Q: The target is RNA polymerase subunit sigma-24 from Bacteroidota, possibly just one domain of it: MGISSLNTDQLEESWQKSLEGDTEAFHRIHRELFQGLFNYSLKLLEDNALAGDAVQELFIKIWIKRSSIGGLRNVKSYFFTALRRQILNQLRNLRLRELKIGDIPQPDIDFSPEEIVIRKEEYGSLQGRIVELLNELPQRQKEVIYLHYFENMDYTQIAEVMGIRYQSVLNLTQKALQKLRSANLLTIFLLLLLEKTR

The starting binder is a nanobody, numbered sequentially: QVQLQESGGGVVGPGGSLRLACAFSGRTDDIEAIAWFRQTPGEERDFVAAIALNEDYTSYGDFVEGRFTITRDNAKNTVNLQMNFLKPEDTADYYCAALGLGSGGGTIEYWGQGTQVTVSS

Structure prediction before any mutation:
């Protein structure tokens, strides 16, 4: 379990055992999802301590409420959906307490050079161009790209996490990829992701 | 559907050379890039090299150290990996992979069956 990733069927199986009270099965879910949930929390909160607290609180809440939750068709998307909701509520409460004006905005994800690693220094200008272009995307397009390519979610999972229609996920993805293609960066971006997923 | 076929593997002595080929066929219009990976038993796959099909971009894994050269022949739908100065550590199954985009903008990956390279000491 600690050596290889769990697939969707293995996550659902572990969830079913968790419903039966198997704490080791729940720890397997935690080990599999923690890094992705933490990275996403960090993108949304921009604070390591708050991100860690958010993920820990999420796992505690889900364990406690597992009987009420029941069976899940997709464990990963449920955890990310719950995390996103929890964080957005937290951000709204923080803005209200600080007397800031306006609604809580859509999540605004920033891509960093560490996420777009190019092995050869002579291509380092491409890394900067890709990061700059991704960060110029509209907020929803950035989130779809992050969830799809960096968290390996399919479009159905992303629709659930973001609370938008499947067709909207498709449209946001197509627009983001077209911007990369128009800049002649799409193929390089996809190759870097393939290299990373080895 | 895209079909990938590796060839050119074999047995060679240390310091020798081999040329691997990845032939791809089927619906090849959507393929953006070809990459080579290798795997030894009990280990994760290692990235070897990649080449974009429509742009001037190549990339190599750190362990290559200038010994391998990836090239393409778009007219023949073939990508070649010239491997020189082979070491026993290069012994592995070598896989080619094709990366493309589906009609909905989603990423698609195709993998070959692999070809064995053995560098005997």
């Amino acid at each position: 379990m600690g050596i290889s990733s769990l697939n969707t069927d293995q996550l659902e199986e572990s969830w079913q055992k968790s419903l039966e009270g198997d704490t080791e099965a729940f720890h397997r879910i935690h080990r599999e999802l923690f890094q992705g949930l933490f990275n996403y929390s960090l993108k949304l909160l921009e604070d390591n301590a708050l991100a860690g607290d958010a993920v820990q609180e999420l796992f505690i809440k889900i364990w406690i409420k597992r009987s009420s939750i029941g069976g899940l068709r997709n464990v990963k998307s449920y955890f990310f959906t719950a995390l996103r909701r929890q964080i957005l509520n937290q951000l709204r409460n923080l803005r209200l307490r600080e007397l800031k004006i306006g609604d809580i905005p859509q999540p605004d994800i920033d891509f960093s050079p560490e996420e777009i690693v190019i092995r050869k220094e002579e291509y380092g200008s491409l890394q900067g161009r890709i990061v700059e272009l991704l960060n110029e995307l509209p907020q929803r397009q950035k989130e779809v790209i992050y969830l799809h390519y960096f968290e390996n979610m399919d479009y159905t999972q992303i629709a659930e996490v973001m609370g938008i229609r499947y067709q909207s996920v498709l449209n946001l993805t197509q627009k983001a990829l077209q911007k990369l293609r128009s800049a002649n960066l799409l193929t390089i971006f996809l190759l870097l992701l393939l290299e990373k997923t080895r | 559907q895209v079909q990938l076929q590796e060839s050119g593997g074999g047995v060679v002595g240390p310091g020798g050379s081999l040329r691997l080929a990845c032939a791809f066929s089927g619906r090849t219009d959507d393929i953006e890039a070809i990459a080579w990976f290798r795997q030894t038993p009990g280990e994760e796959r290692d990235f070897v090299a990649a080449i974009a099909l429509n742009e001037d971009y190549t990339s190599y894994g750190d362990f290559v150290e200038g010994r391998f050269t990836i090239t393409r022949d778009n007219a023949k739908n073939t990508v070649n990996l010239q491997m020189n100065f082979l070491k026993p550590e290069d012994t592995a199954d070598y896989y080619c992979a094709a990366l493309g985009l589906g009609s909905g903008g989603g990423t698609i990956e195709y993998w070959g069956q692999g070809t064995q390279v053995t560098v005997s000491s």

A: All structures and outcomes here are computed predictions, not laboratory measurements.

Q: In the first trial, could mutating the binder's Tyr57 to Leu cost it some grip?

A: No, the predicted grip stays about the same, so the parent sequence stands. In CDR2, Tyr57 lies against the target's Tyr123, Leu126, Ile188 and Leu191. Leucine trades Leu126 for Thr187 as the binder shifts and gains contacts elsewhere, which may offset the smaller side chain.

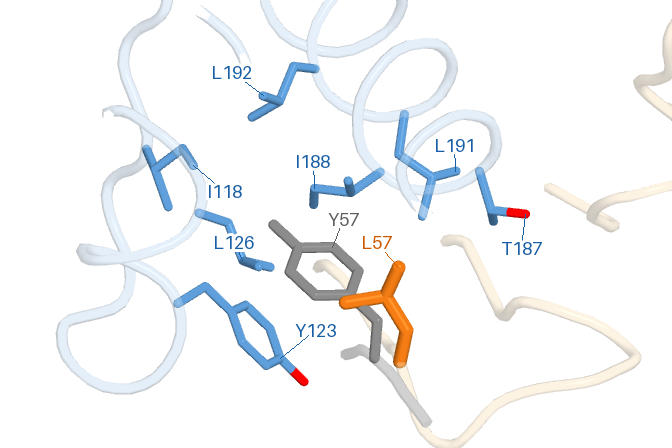
Tyr57 to Leu near Tyr123, Ile188 and Leu191, with the old side chain gray, the new one orange and target residues blue. The close-ups each come from a single predicted structure, whose polar contacts are dashed; some don't hold up in repeat predictions, and the text doesn't count them.

Q: Predict the consequence of Leu99 to Tyr, Gly104 to Ile and Gly105 to Asn.

A: Probably no change in engagement, and none is kept. In CDR3, Tyr99 retains the target's Leu194 but loses Leu190. Ile104 stays peripheral, while Asn105 gains a backbone hydrogen bond to the target's Tyr155. Gains and losses may cancel in the shifted pose.

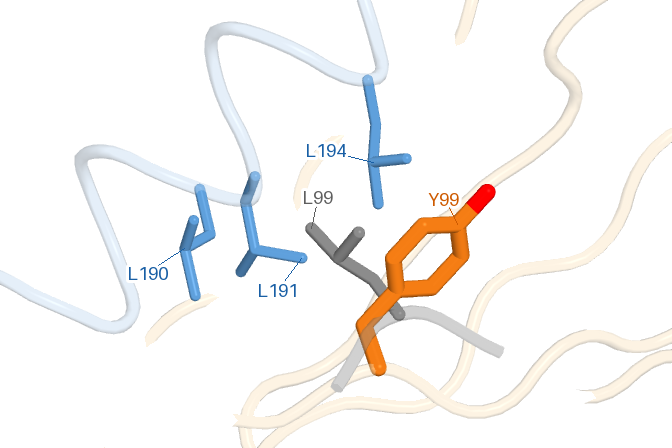
Leu99 to Tyr beside the target's Leu190 and Leu194.

Q: Give me a call on Tyr57 to Phe: keep, cut or indifferent?

A: Keep; predicted binding improves, making this the parent sequence. The ring holds the target's Leu126 and Ile188, exchanging Tyr123 and Leu191 for Thr187. Dropping the hydroxyl may suit this greasy patch, though the whole binder also moves.

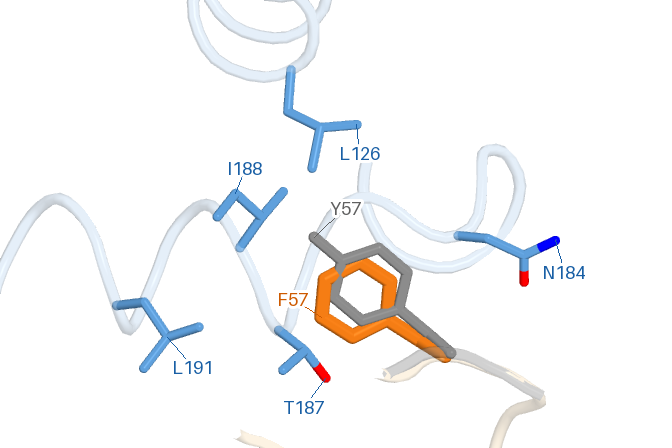
Tyr57 to Phe near the target's Leu126, Thr187 and Ile188, with the old binder laid onto the new pose.

Q: Classify Gly100 to Phe, Thr107 to Ile and Glu109 to Arg: affinity-enhancing, affinity-reducing or neutral?

A: Affinity-enhancing, by prediction, and all three enter the parent sequence. The pose shifts, and CDR3 position 107 leaves the target's Tyr149 for Leu190, a natural partner for isoleucine. Phe100 finds no lasting contact, and Arg109 only grazes the target. No single mutation can be credited.

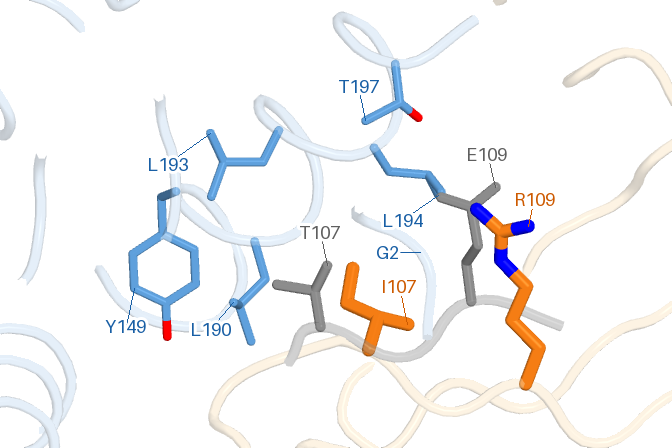
Thr107 to Ile and Glu109 to Arg near the target's Tyr149, Leu190 and Leu194.

Q: Could Ala52 to Pro, Gly104 to Leu and Arg109 to Asn weaken the hold?

A: Yes, the predicted hold loosens sharply, so they are dropped. Gly104's backbone bonds to the target's His148 and Tyr155; leucine loses the His148 bond despite reaching Leu170. Pro52 adds the target's Leu191, while Asn109 loses touch. Backbone fit may matter more than added bulk.

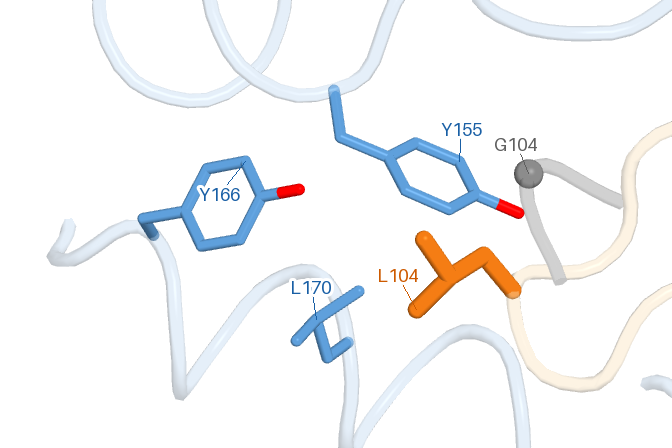
Gly104 to Leu beside the target's Tyr155 and Leu170.

Q: What should Leu101 to Val and Arg109 to Thr do to engagement?

A: Probably weaken it, so the parent sequence stays. CDR3's Leu101 spans the target's Leu177 and Leu190, but the shorter valine reaches only Leu190. Thr109 makes no stable contact, and the binder's Gly104 loses its bond to the target's His148.

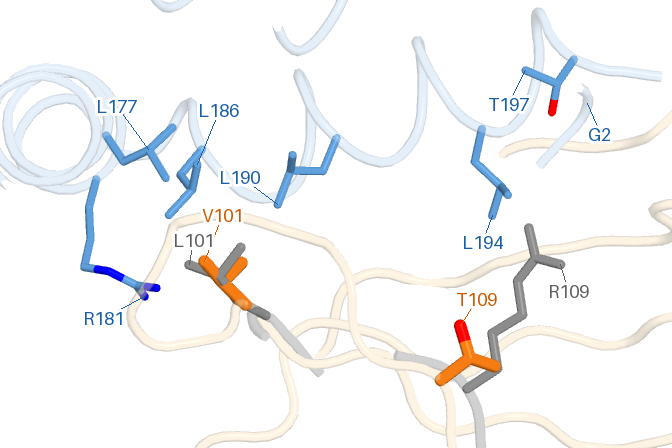
Leu101 to Val and Arg109 to Thr near the target's Leu177, Leu190 and Leu194.

Q: Keep, cut or indifferent on Ala50 to Val, Thr58 to Val and Ser59 to Gly?

A: Cut; predicted binding is far worse, with no reliable placement of the binder. In the parent's CDR2, Ala50 touches the target's Leu191, while Thr58 and Ser59 hydrogen-bond to its Tyr123 and Glu195. Removing both hydroxyls and enlarging the alanine could each contribute.

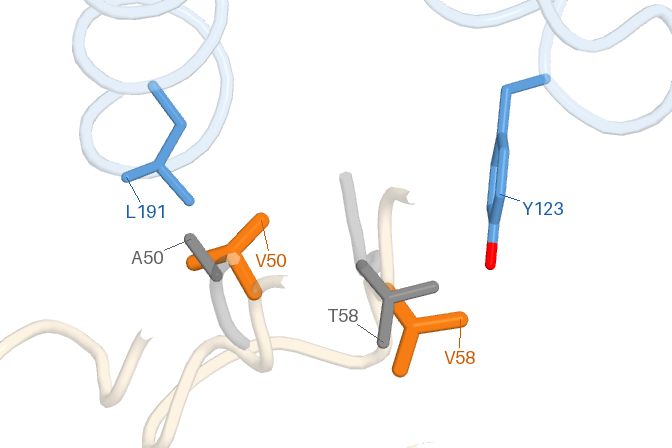
Thr58 to Val and Ala50 to Val beside the target's Tyr123 and Leu191.

Q: How would you classify Asn54 to Asp with Gly106 to Arg?

A: As affinity-enhancing in the prediction; both join the parent sequence. CDR3's Gly106 only skims the target's His148. Arginine, long and rich in hydrogen-bond donors, bonds to that residue's side chain and backbone and to Met153's backbone, and rests against Asn152. Position 54 stays out of steady contact, so arginine is the likelier cause, though it is not tested alone.

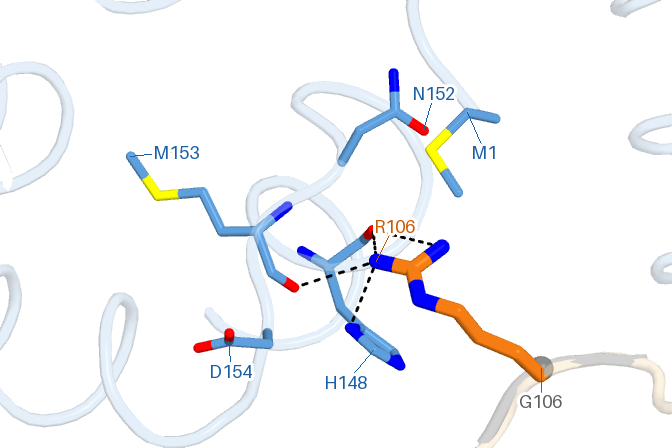
Gly106 to Arg among the target's His148, Asn152 and Met153.

Q: Could Phe57 to Tyr and Ser59 to Lys loosen the grip?

A: No, the modelled grip is much as before, and the parent sequence remains. Tyr57 keeps most of phenylalanine's contacts but loses the target's Leu192. Ser59 by now only brushes the target's Glu195, and lysine engages Leu191 instead, perhaps compensating.

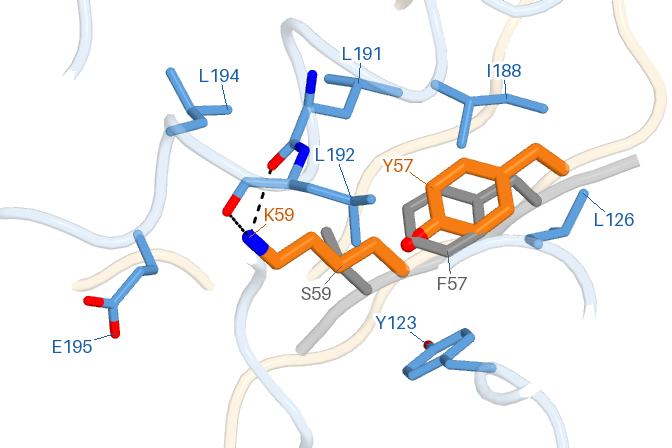
Phe57 to Tyr and Ser59 to Lys near the target's Leu191, Leu192 and Glu195.

Q: Predict the effect of Ala52 to His, Phe57 to Met and Arg106 to Leu.

A: Probably far weaker engagement, with no convincing pose, so they are discarded. Leucine cannot make Arg106's side-chain hydrogen bonds, methionine lacks the ring, and histidine may crowd the target's Thr187. Their effects cannot be separated.

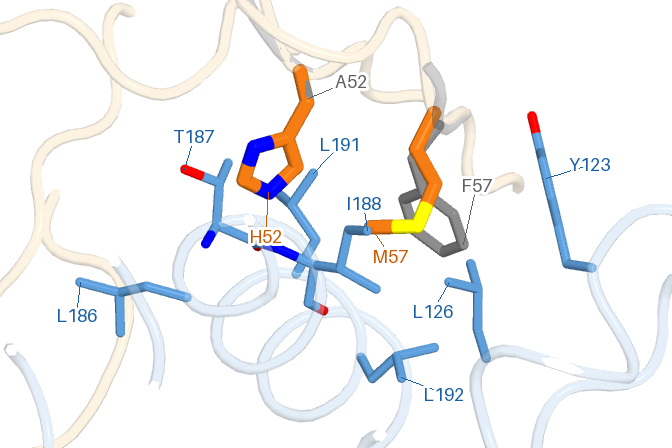
Phe57 to Met and Ala52 to His near the target's Thr187 and Ile188, with the variant laid onto the earlier pose.

Q: What is your call on Leu101 to Phe?

A: Cut; predicted binding falls steeply. The ring keeps the target's Leu190 and adds Leu186, but the binder's Ala52 and Glu55 lose the target's Thr187, and Glu55 also loses Asn184. The extra bulk may nudge CDR2 out of place.

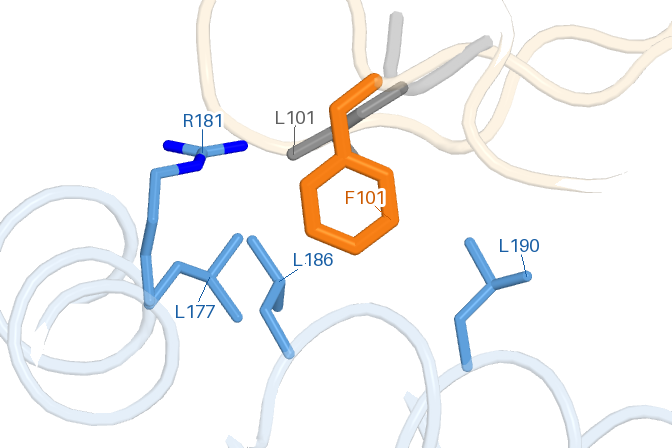
Leu101 to Phe beside the target's Leu186 and Leu190.

Q: Where do Thr58 to Ile, Gly104 to Asn and Gly105 to Arg fall on affinity?

A: Strongly affinity-reducing, as modelled, and none is retained. Ile58 loses the side-chain bond to the target's Tyr123. Asn104 preserves both backbone bonds, but Arg105 gives up the one to the target's Tyr155 while reaching Thr173 and Leu177. The new packing apparently cannot replace those bonds.

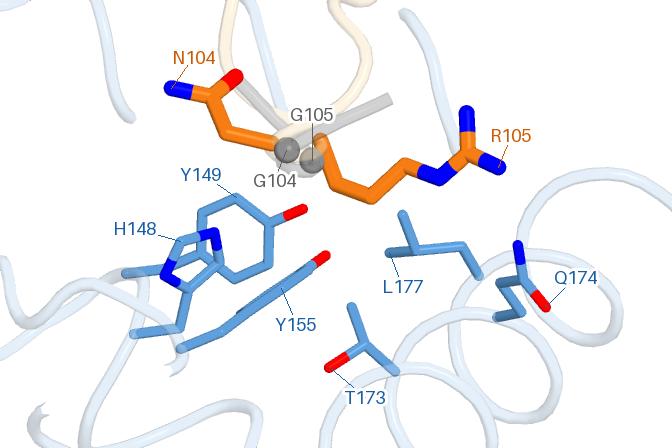
Gly105 to Arg and Gly104 to Asn near the target's His148, Tyr149 and Tyr155.

Q: Could Asp56 to Tyr, Phe57 to Ile and Arg109 to Tyr cost some grip?

A: Yes, the predicted grip loosens, so the parent sequence stands. Ile57 falls short of the target's Leu191 and Leu192, and the binder's Glu55 loses its bond to the target's Ile188 backbone. Tyr56 stays marginal, and Tyr109's contact with the target's Leu194 seems too little compensation.

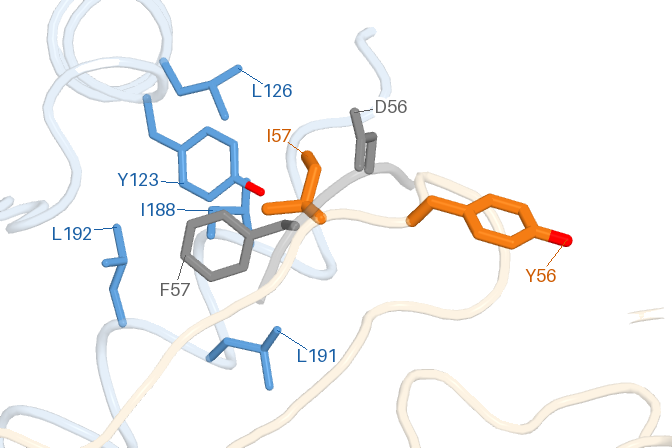
Phe57 to Ile and Asp56 to Tyr near the target's Tyr123, Leu126 and Ile188.

Q: Predict the consequence of Glu32 to Tyr, Ser59 to Leu and Arg109 to Ile.

A: Probably weaker engagement; they are not kept. CDR1's Glu32 forms a salt bridge with the target's Arg181 and a hydrogen bond to Thr187, and tyrosine replaces both with packing. Leu59 gains nonpolar contacts, but its neighbours Phe57 and Thr58 lose some of their hold. Ile109 remains peripheral.

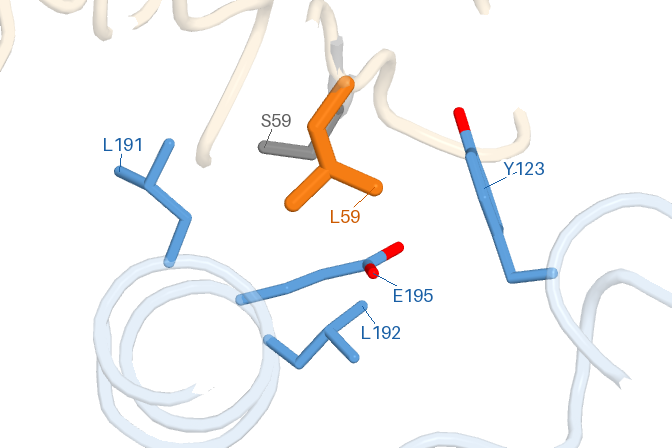
Ser59 to Leu among the target's Tyr123, Leu191, Leu192 and Glu195.

Q: Keep, cut or indifferent on Ser59 to His?

A: Indifferent; predicted binding is flat, and the parent sequence stays. Histidine reaches the target's Leu192, while the binder's Ala52 and Glu55 lose Thr187. Those losses also accompany Leu101 to Phe, so they cannot fully explain that earlier drop.

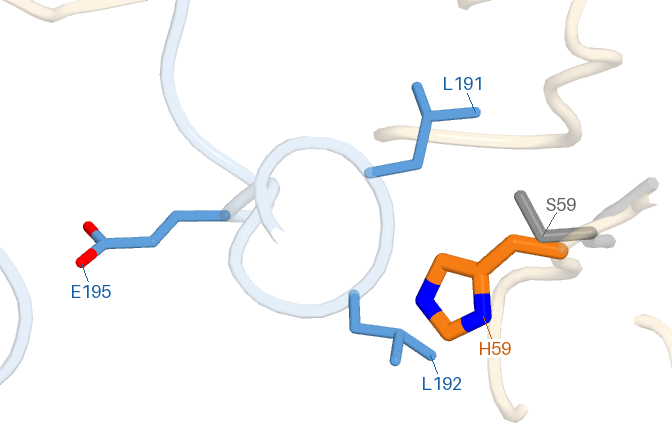
Ser59 to His near the target's Leu192 and Glu195.

Q: Classify Glu55 to Asn, Asp56 to Gly and Leu101 to Gln.

A: Markedly affinity-reducing in the model, so they are dropped. Glu55 lies along the target's Asn184, Thr187 and Ile188, bonding to Ile188's backbone; the shorter asparagine hardly reaches them. Gly56 loses touch. Gln101 bonds to the target's Arg181, but the binder's Gly105 loses its Tyr155 bond.

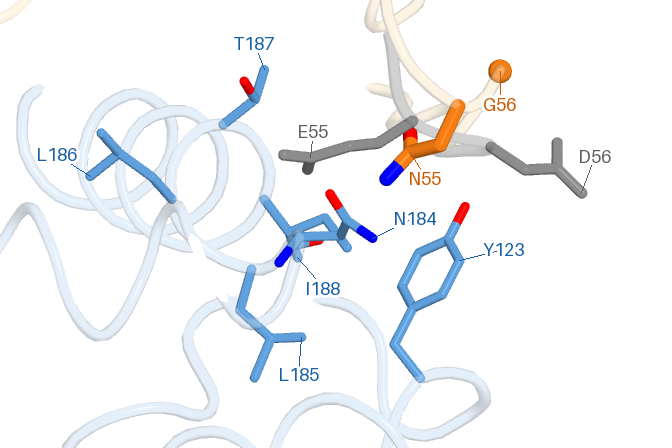
Glu55 to Asn and Asp56 to Gly near the target's Tyr123, Asn184 and Ile188.

Q: Could Glu32 to Asp, Phe57 to Tyr and Gly105 to Ala weaken the hold?

A: Yes, the predicted hold weakens greatly, leaving no trustworthy pose, and the parent sequence remains. Tyr57 is tolerated in an earlier trial, so suspicion falls on the others. Aspartate may be too short for the target's Arg181, and alanine may disturb Gly105's backbone bonds.

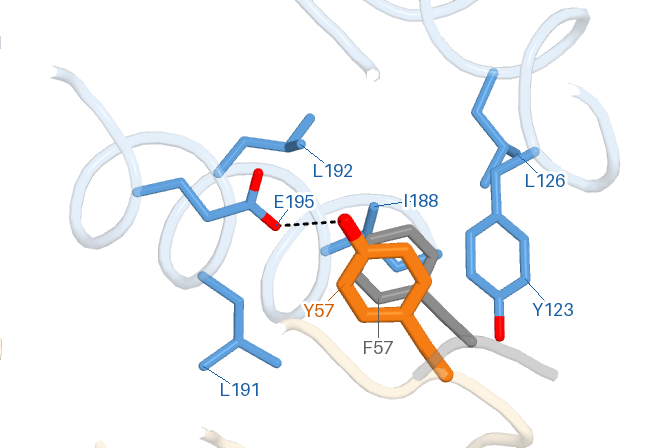
Phe57 to Tyr among the target's Tyr123, Leu126, Ile188 and Leu191.

Q: What should Glu32 to Met, Ala52 to Leu and Gly104 to Leu do to engagement?

A: Probably weaken it, so none is carried forward. Uncharged Met32 loses the salt bridge to the target's Arg181, and Leu104 again loses the His148 bond. Leu52 adds the target's Leu191, apparently without making up the difference.

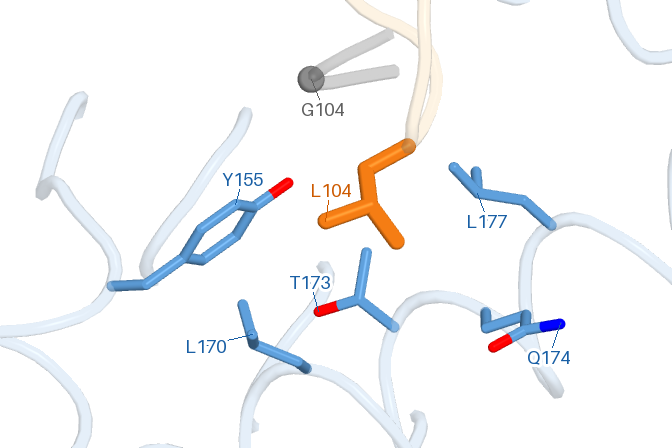
Gly104 to Leu near the target's Tyr155, Thr173 and Gln174, with the old binder laid onto the new pose.

Q: Which design comes out best overall?

A: The one carrying Asn54 to Asp, Tyr57 to Phe, Gly100 to Phe, Gly106 to Arg, Thr107 to Ile and Glu109 to Arg. It is predicted to bind far better than the start, with moderate confidence in its interface: QVQLQESGGGVVGPGGSLRLACAFSGRTDDIEAIAWFRQTPGEERDFVAAIALDEDFTSYGDFVEGRFTITRDNAKNTVNLQMNFLKPEDTADYYCAALFLGSGGRIIRYWGQGTQVTVSS

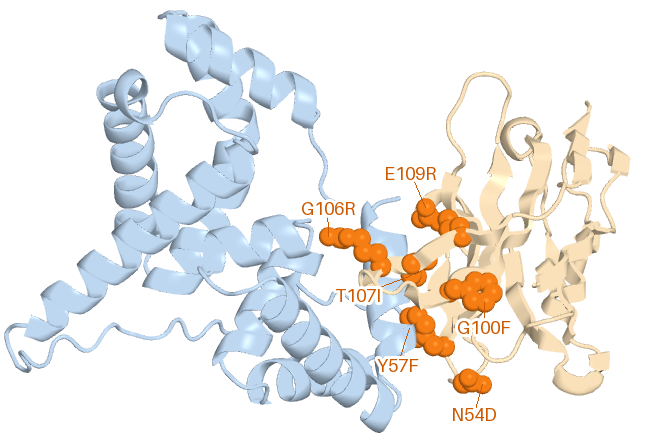
The final complex, with the target pale blue, the binder pale orange and side chains that differ from the start as orange spheres.

Q: What does this target want from a binder?

A: The predictions favor nonpolar cover for its helical surface: the binder's Phe57 against Tyr123, Leu126, Ile188, Leu191 and Leu192, its Leu101 and Ile107 against Leu190, and small alanines at 50 and 52.

They also favor polar anchors: the binder's Glu32 to the target's Arg181, Glu55 to the Ile188 backbone, Thr58 to Tyr123, and Arg106 to His148 and Met153. Glycines at binder positions 104 and 105 appear to suit backbone bonding to the target's His148, Tyr149 and Tyr155. Binder position 59 tolerates some variety.

The predictions disfavor phenylalanine at binder position 101 and, less certainly because these mutations come in groups, shortening the glutamates, enlarging the alanines or trading polar anchors for greasy bulk.